Q: The target is the UPF0125 protein HND53_11910 from Pseudomonadota, possibly one domain of it: MEPNETISVEVIYIEPNSENSLKLDLVKGSNIEQAIKTSGLLDCFPEIDLSVNKVGIFSKIQTLDTILQSGDRVEIYRPLLADPKEARRQRAKKK

The starting binder is a nanobody, numbered sequentially along its chain: QVQLVESGGGSVQAGGSLRLSCAASGQTYSIKTFGWFRQAPGKEREGVAALERSDGSTYYADSVKGRFTVSLDNAKNTVYLQMNSLKPEDTALYYCAAVGAYLENPFNLRLYPYWGQGTQVTVSA

Here is the predicted structure of the unmutated complex.
């Protein structure tokens, strides 16, 4: 039974060894950034930096402000190799 | 945003009992899963028991099944670990942990952002 005002989503940090999926209930209209912050994964994995790590839904890259639907799986991808240009661009946007 | 404070640790002889408490404060409404973990000297931290808040489902490590019971007092935001028939191998620092989500593996310690300071349990032969 789902409340009318919430959605159920899954959040996972993609890494090789992992049962690291979390299932959350969020307010309808929540976006990827809100799901990630609510999950606690930023505290669990301090290496995650949302200005560096790409995110997505079902293996498709998305922006942090993408609105979620019930049943979505939000994925945080490992930085493959450092991309200093991309990291600087994301930090500059915050400034 | 969630603080956890354990209490109830101490020394006991084998066969004895202790009850650990973990008082949660702060944004406690967000907590969906509580876990109890322990770390013996020279060993990795391991899951002991966990409780899902929504339906009261409980999980236990094989080494403690039938001896330990986890429970939750929602009114006090306090989770308990009743430990009976204690053995010297139960000697460890016991930690309470909490997360705002449901986990496929409730003993995956990497997915718990909130931890208490630990309370020592010592079981002498």
């Amino acid at each position: 039974m789902e409340p009318n005002e919430t959605i159920s989503v899954e959040v996972i940090y993609i890494e090789p060894n992992s049962e690291n999926s979390l299932k959350l209930d969020l307010v309808k209209g929540s976006n990827i950034e809100q799901a990630i912050k609510t999950s606690g994964l930023l505290d669990c994995f301090p290496e995650i930096d949302l200005s560096v790590n790409k995110v997505g839904i079902f293996s498709k890259i998305q922006t942090l402000d993408t609105i979620l639907q019930s049943g979505d799986r939000v994925e945080i991808y490992r930085p493959l190799l450092a991309d200093p240009k991309e990291a600087r661009r994301q930090r500059a946007k915050k400034k | 945003q969630v603080q956890l404070v354990e209490s109830g640790g101490g020394s006991v002889q084998a066969g004895g009992s202790l009850r650990l408490s973990c008082a949660a404060s702060g944004q406690t409404y967000s907590i969906k899963t509580f876990g109890w973990f322990r770390q013996a000297p020279g060993k990795e931290r391991e899951g002991v028991a966990a409780l899902e808040r929504s339906d009261g489902s409980t999980y236990y490590a094989d080494s403690v099944k039938g001896r330990f019971t986890v429970s939750l007092d929602n009114a006090k935001n306090t989770v308990y670990l009743q430990m009976n028939s204690l053995k010297p191998e139960d000697t460890a620092l016991y930690y309470c942990a909490a997360v705002g989500a449901y986990l496929e593996n409730p003993f995956n310690l990497r997915l718990y952002p909130y931890w208490g300071q630990g309370t020592q349990v010592t079981v002498s032969a």

Where do they meet?

A: The binder's CDR3 lies against a target strand (Leu22 to Asp25), neighbouring loops carrying Glu15, Glu19, Asn20 and Phe45, and helical residues including Cys44. All structures and binding outcomes here are computed, not measured. Each mutant is compared with the template, the best design so far.

Q: What's the predicted binding outcome of Y112W+P113N?

A: A reduction. In the binder's CDR3, Pro113 rests on target Cys44 and Tyr112 grazes it. The mutant has no reliable pose, so neither swap can be singled out.

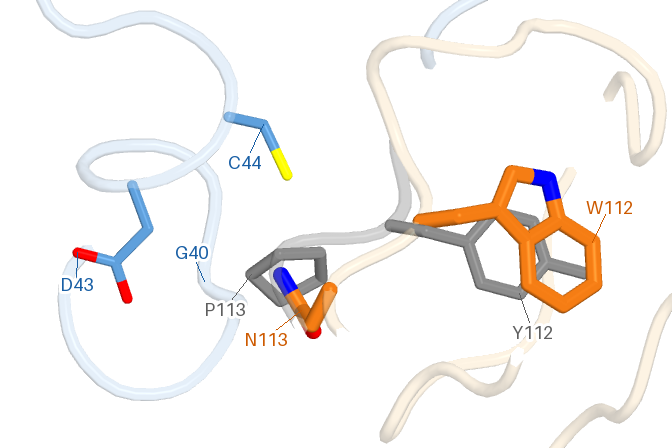
Y112W+P113N near target Asp43 and Cys44, with old side chains gray, new ones orange and target residues blue. Only one of the repeated predictions is pictured each time, with dashes for its possible hydrogen bonds; the description keeps to bonds found in a majority of the models.

Q: Does L111Y+P113K compromise predicted recognition?

A: Yes, severely. Binder Leu111 sits against target Asn20, Leu22 and Phe45, a largely oily patch. With it and the proline replaced, the placement becomes uncertain.

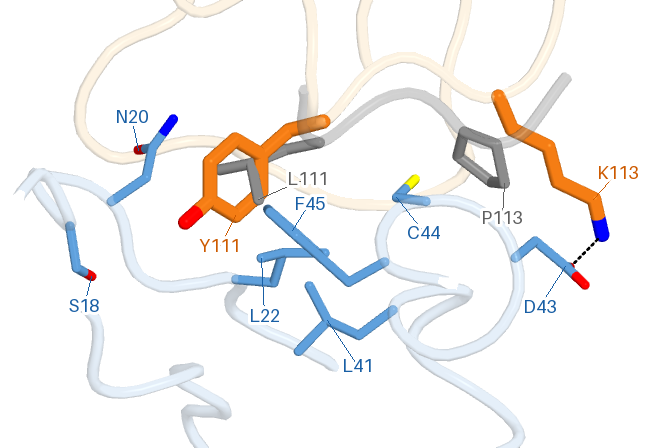
L111Y+P113K near target Leu22, Cys44 and Phe45.

Q: Would you expect F107L+P113T to be a stronger or weaker binder?

A: Weaker. Binder position 107 makes no lasting contact either way. Thr113 only brushes target Gly40 and Cys44, suggesting a looser fit than proline's, although binder Glu104 gains packing on target Ser21.

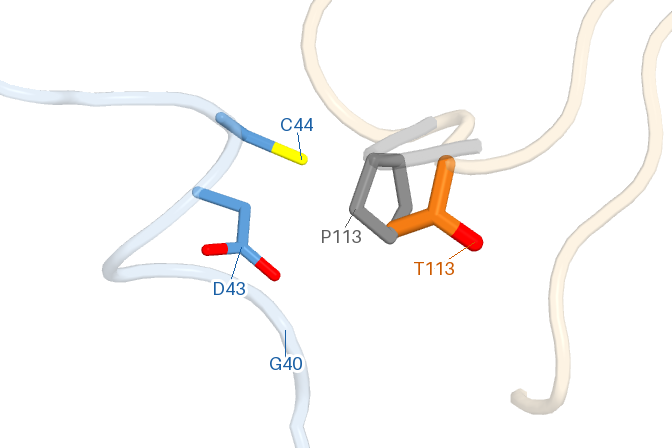
P113T beside target Gly40 and Cys44.

Q: Quick check on Y102T+L111V: predicted gain, loss, or wash?

A: Gain, and this becomes the template. Binder Thr102 keeps the backbone hydrogen bond to target Lys23, and Val111 keeps leucine's partners. In CDR1, Lys32 gains a salt bridge to target Asp25, which may explain the benefit.

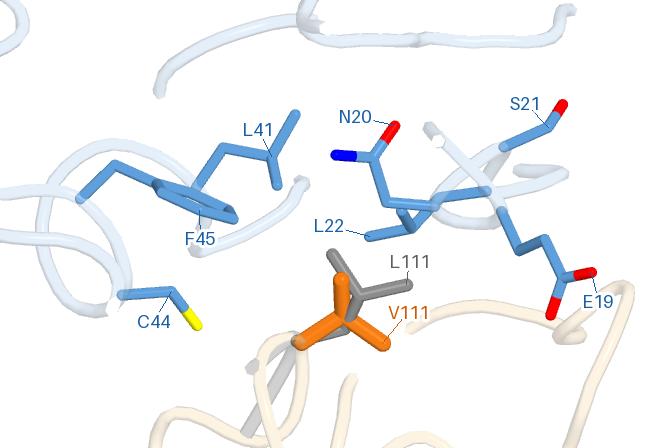
L111V among target Asn20, Leu22 and Phe45.

Q: Would K32R+P113A be expected to bind weaker than the template, or stronger?

A: Much weaker, with no dependable pose. Arginine keeps the charge that pairs binder Lys32 with target Asp25, but alanine lacks the proline ring lying on target Gly40 and Cys44.

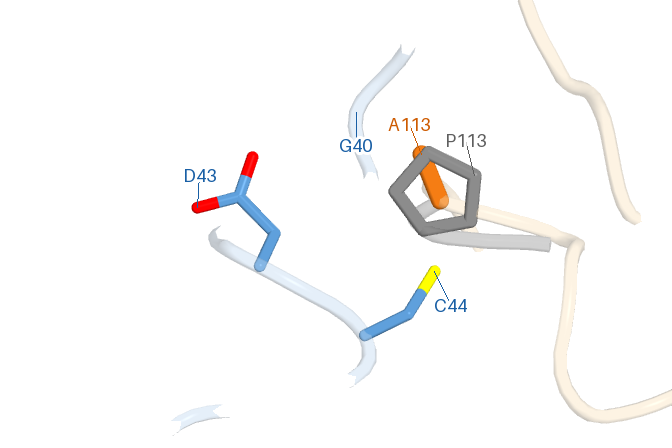
P113A, overlaid on the template's pose, near target Gly40 and Cys44.

Q: What do the predictions make of N108H+P113L?

A: A large reduction. The swaps replace binder Asn108, which hydrogen-bonds to the target's Glu19 backbone, and the proline again. No convincing pose emerges, hinting that greasiness alone cannot replace that rigid ring.

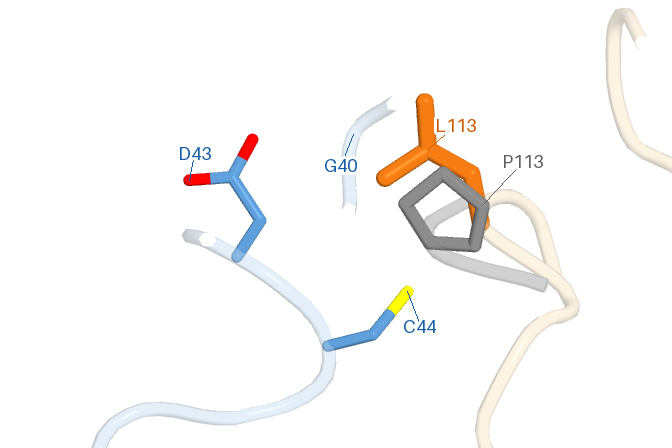
P113L near target Gly40 and Cys44.

Q: Does E104T+Y112F hurt modelled recognition?

A: Yes. Binder Glu104 shares a backbone hydrogen bond with target Ser21, whereas Thr104 merely skims Ser21 and Glu19. Phe112 grazes target Cys44 as tyrosine does, but binder Pro113 loses target Gly40. The loop may sit differently.

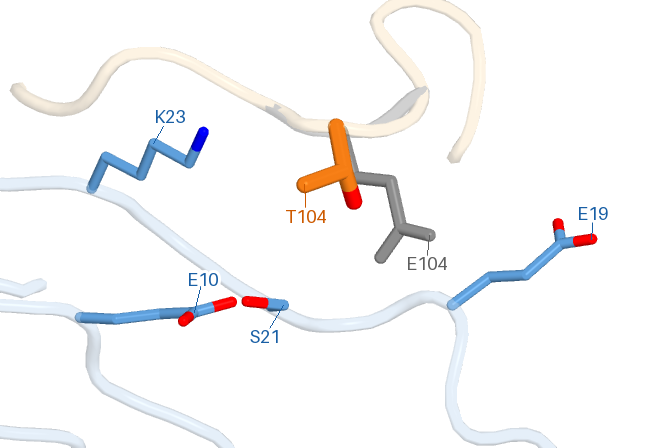
E104T near target Glu19 and Ser21.

Q: Is K32Y+Y112N predicted to be stronger or weaker?

A: Far weaker, with no trustworthy pose. Tyrosine at binder position 32 cannot form a salt bridge with target Asp25, and Asn112 gives up an aromatic ring near target Cys44. Either could matter.

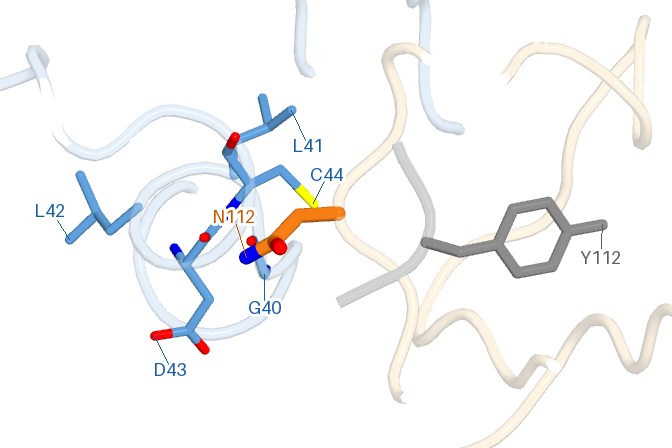
Y112N, overlaid on the template's pose, near target Asp43 and Cys44.

Q: G100N+V111Y: computed gain, loss, or wash?

A: Gain, and both swaps enter the template. Binder Gly100 hardly reaches target Leu24, while Asn100 packs on target Thr38 and hydrogen-bonds to its backbone. Tyr111 adds target Leu41 to valine's partners, plausibly filling the patch better. Binder Asn105 gains a hydrogen bond to target Asn20, while Asn108 loses its bond to target Glu19.

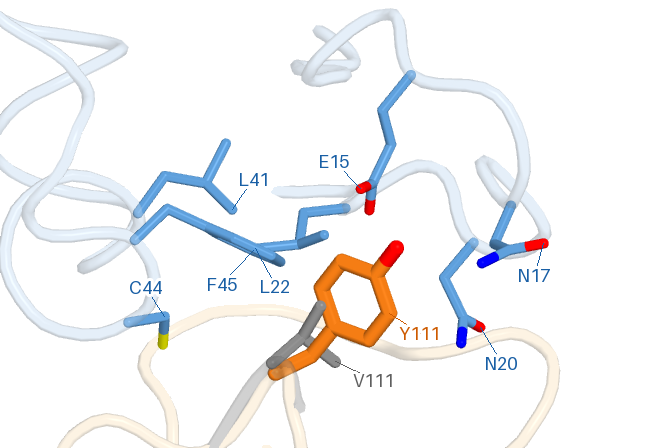
V111Y among target Asn20, Leu22, Leu41 and Phe45.

Q: Should L103V+Y114M bind weaker or stronger in the model?

A: Much weaker. Binder Val103 still lies on target Leu22, but Met114 loses tyrosine's faint touch on target Asp43. Binder Asn100 leaves target Thr38 while Glu104 gains hydrogen bonds to target Ser21, suggesting a shifted loop.

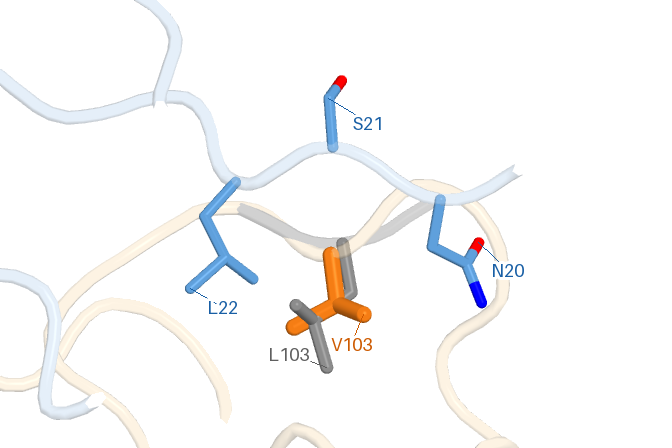
L103V beside target Ser21 and Leu22.

Q: What's the predicted outcome of K32D+N100F?

A: A large reduction. Binder Asp32 loses the salt bridge, as expected of an acid facing target Asp25. Phe100 cannot supply asparagine's side-chain hydrogen bond and only grazes target Leu24 and Thr38. Binder Glu104's added backbone bond to target Ser21 evidently falls short of compensating.

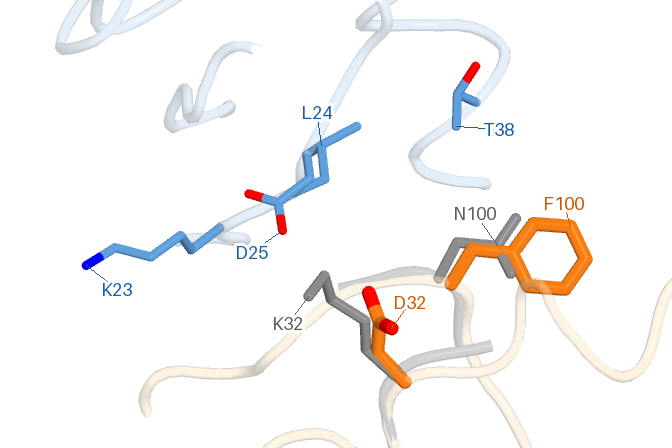
K32D+N100F near target Leu24, Asp25 and Thr38.

Q: Does T102F+Y112N compromise computed recognition?

A: Yes, badly, and the pose is unresolved. Binder Thr102 bonds to target Lys23 through its backbone, as the original tyrosine does, so an aromatic ring there is not obviously at fault. Losing the ring at binder position 112, beside target Cys44, is another possibility.

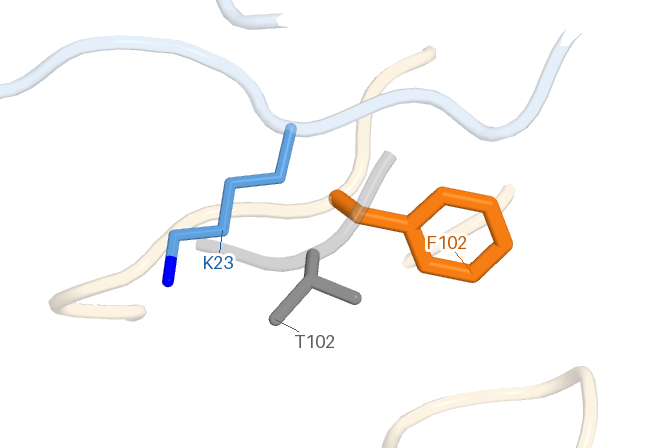
T102F beside target Lys23.

Q: Would you expect E104I+Y111H to be stronger or weaker?

A: Far weaker. Binder Ile104 retains the backbone bond to target Asn20. His111 gains a hydrogen bond to Asn20, and binder Asn108 one to target Glu19, but the smaller, more polar ring loses target Leu41. Hydrophobic coverage may matter more here.

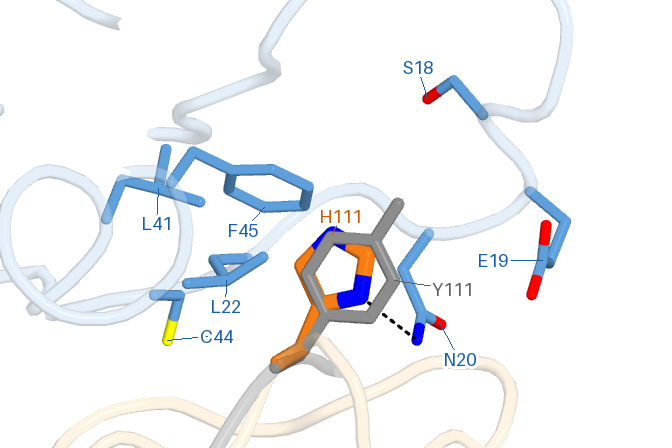
Y111H among target Asn20, Leu22, Leu41 and Phe45.

Q: Y111L+P113S: predicted gain, loss, or wash?

A: A heavy loss. Binder Leu111 trades target Leu41 and Phe45 for Cys44, and Ser113 loses proline's contacts. Binder Asn100 releases target Thr38 as Glu104 and Asn105 settle against target Ser21 and Glu19. Leucine reaches Phe45 in the starting design, so the missing proline may contribute.

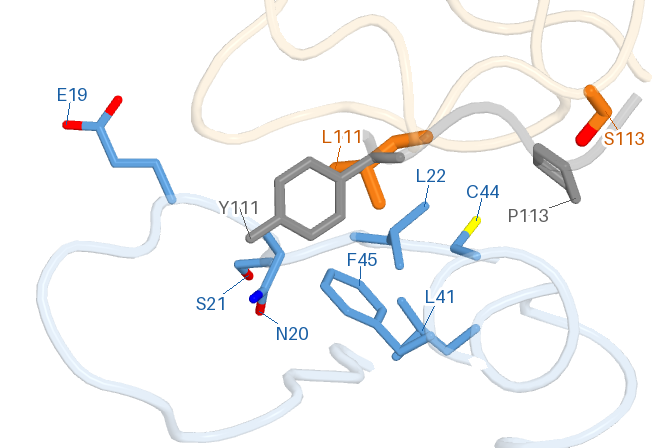
Y111L+P113S near target Leu22, Leu41, Cys44 and Phe45.

Q: Would Y112V+Y114K be expected to bind weaker or stronger?

A: Much weaker. Binder Val112 still skims target Cys44, and Lys114 makes no stable contact despite the nearby target Asp43. These small contact changes do not explain the drop.

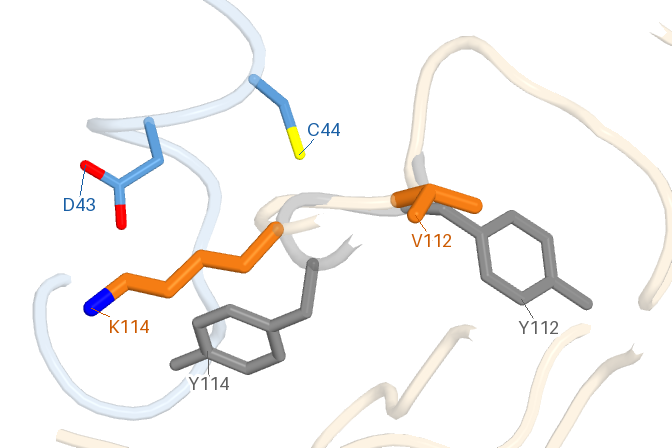
Y112V+Y114K near target Asp43 and Cys44.

Q: What's the modelled outcome of L103E+R110Y?

A: A large reduction, without a reliable pose. Glu103 puts a charge where the binder's leucine meets target Leu22. Tyr110 removes the charge of binder Arg110, which pairs with target Glu15 while lying on Phase-free, hydrophobic target Phe45.

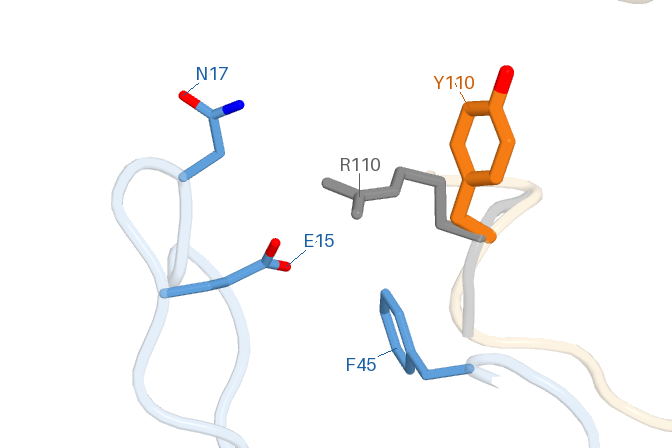
R110Y, overlaid on the template's pose, near target Glu15 and Phe45.

Q: Does N108L+R110K compromise predicted recognition?

A: No, it is about unchanged, and the template stays. Binder Lys110 preserves both the salt bridge to target Glu15 and the packing on Phe45, so a long, positive side chain seems sufficient. Binder position 108 only brushes the target with either residue.

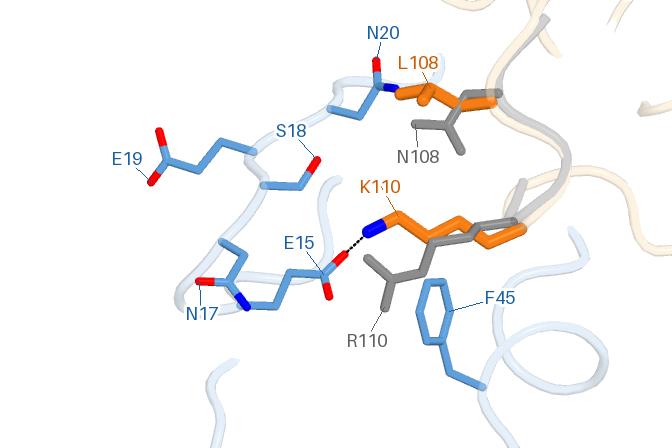
N108L+R110K near target Glu15, Asn20 and Phe45.

Q: Is A101P+Y111F predicted to be stronger or weaker?

A: Far weaker, with an uncertain pose. Binder Ala101 packs on target Leu22, and proline could distort the backbone beside the bond to target Lys23. Phe111 lacks only tyrosine's hydroxyl, but its effect cannot be separated.

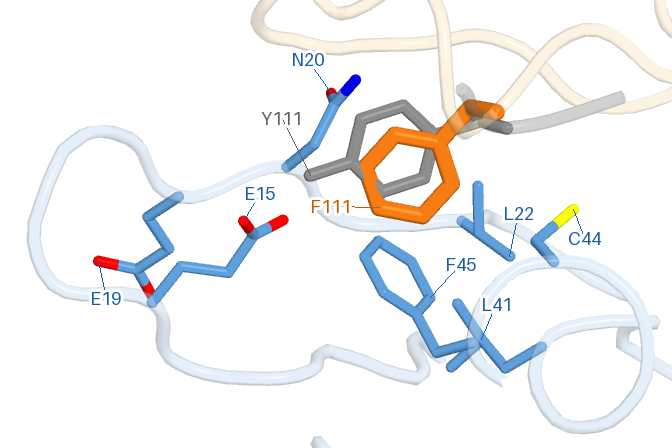
Y111F among target Leu22, Leu41 and Phe45.

Q: L103F+Y112F: computed gain, loss, or wash?

A: Gain, giving a new template. Binder Phe103 keeps target Leu22 and also reaches Asn20, while Phe112 still grazes target Cys44. Binder Asn105 loses its bond to target Asn20. The broader ring at 103 is a plausible cause, though it is not isolated.

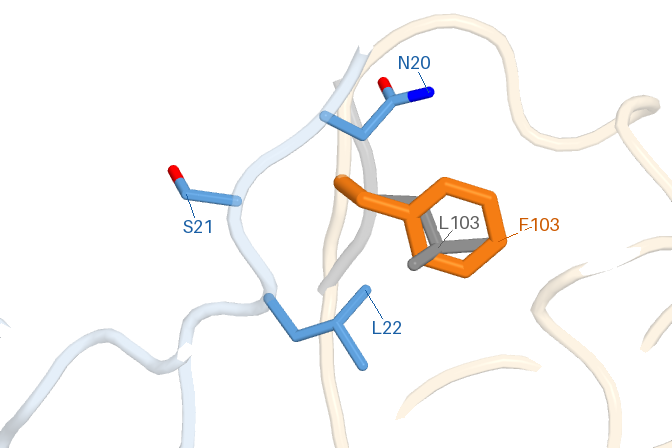
L103F beside target Asn20 and Leu22.

Q: Which design is best overall?

A: That last mutant, predicted to bind far better than the start, with a confidently modelled interface. It carries G100N+Y102T+L103F+L111Y+Y112F: QVQLVESGGGSVQAGGSLRLSCAASGQTYSIKTFGWFRQAPGKEREGVAALERSDGSTYYADSVKGRFTVSLDNAKNTVYLQMNSLKPEDTALYYCAAVNATFENPFNLRYFPYWGQGTQVTVSA

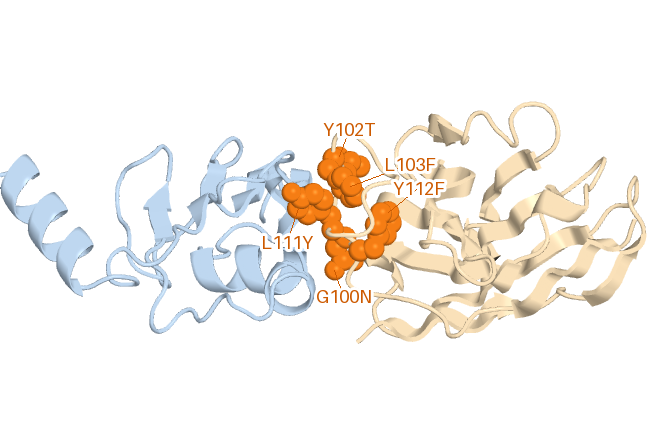
The final complex, with the target pale blue, the binder pale orange and side chains differing from the start as orange spheres.

Q: What does this target want from a binder?

A: The predictions favor hydrophobic cover over target Leu22, Leu41 and Phe45, supplied by binder Ala101, Phe103 and Tyr111, with Pro113 on target Gly40 and Cys44. Around that core they favor positive charges: binder Lys32 facing target Asp25, and arginine or lysine at 110 facing target Glu15. Hydrogen bonds complete the interface, from binder Asn100 to the target's Thr38 backbone, and from the binder's backbone at 102 and 104 to target Lys23 and Asn20.

They disfavor replacing binder Pro113, removing either positive charge, putting charge or proline against target Leu22, and losing the aromatic rings at binder positions 112 and 114. Because the swaps all come in pairs, these preferences remain inferences.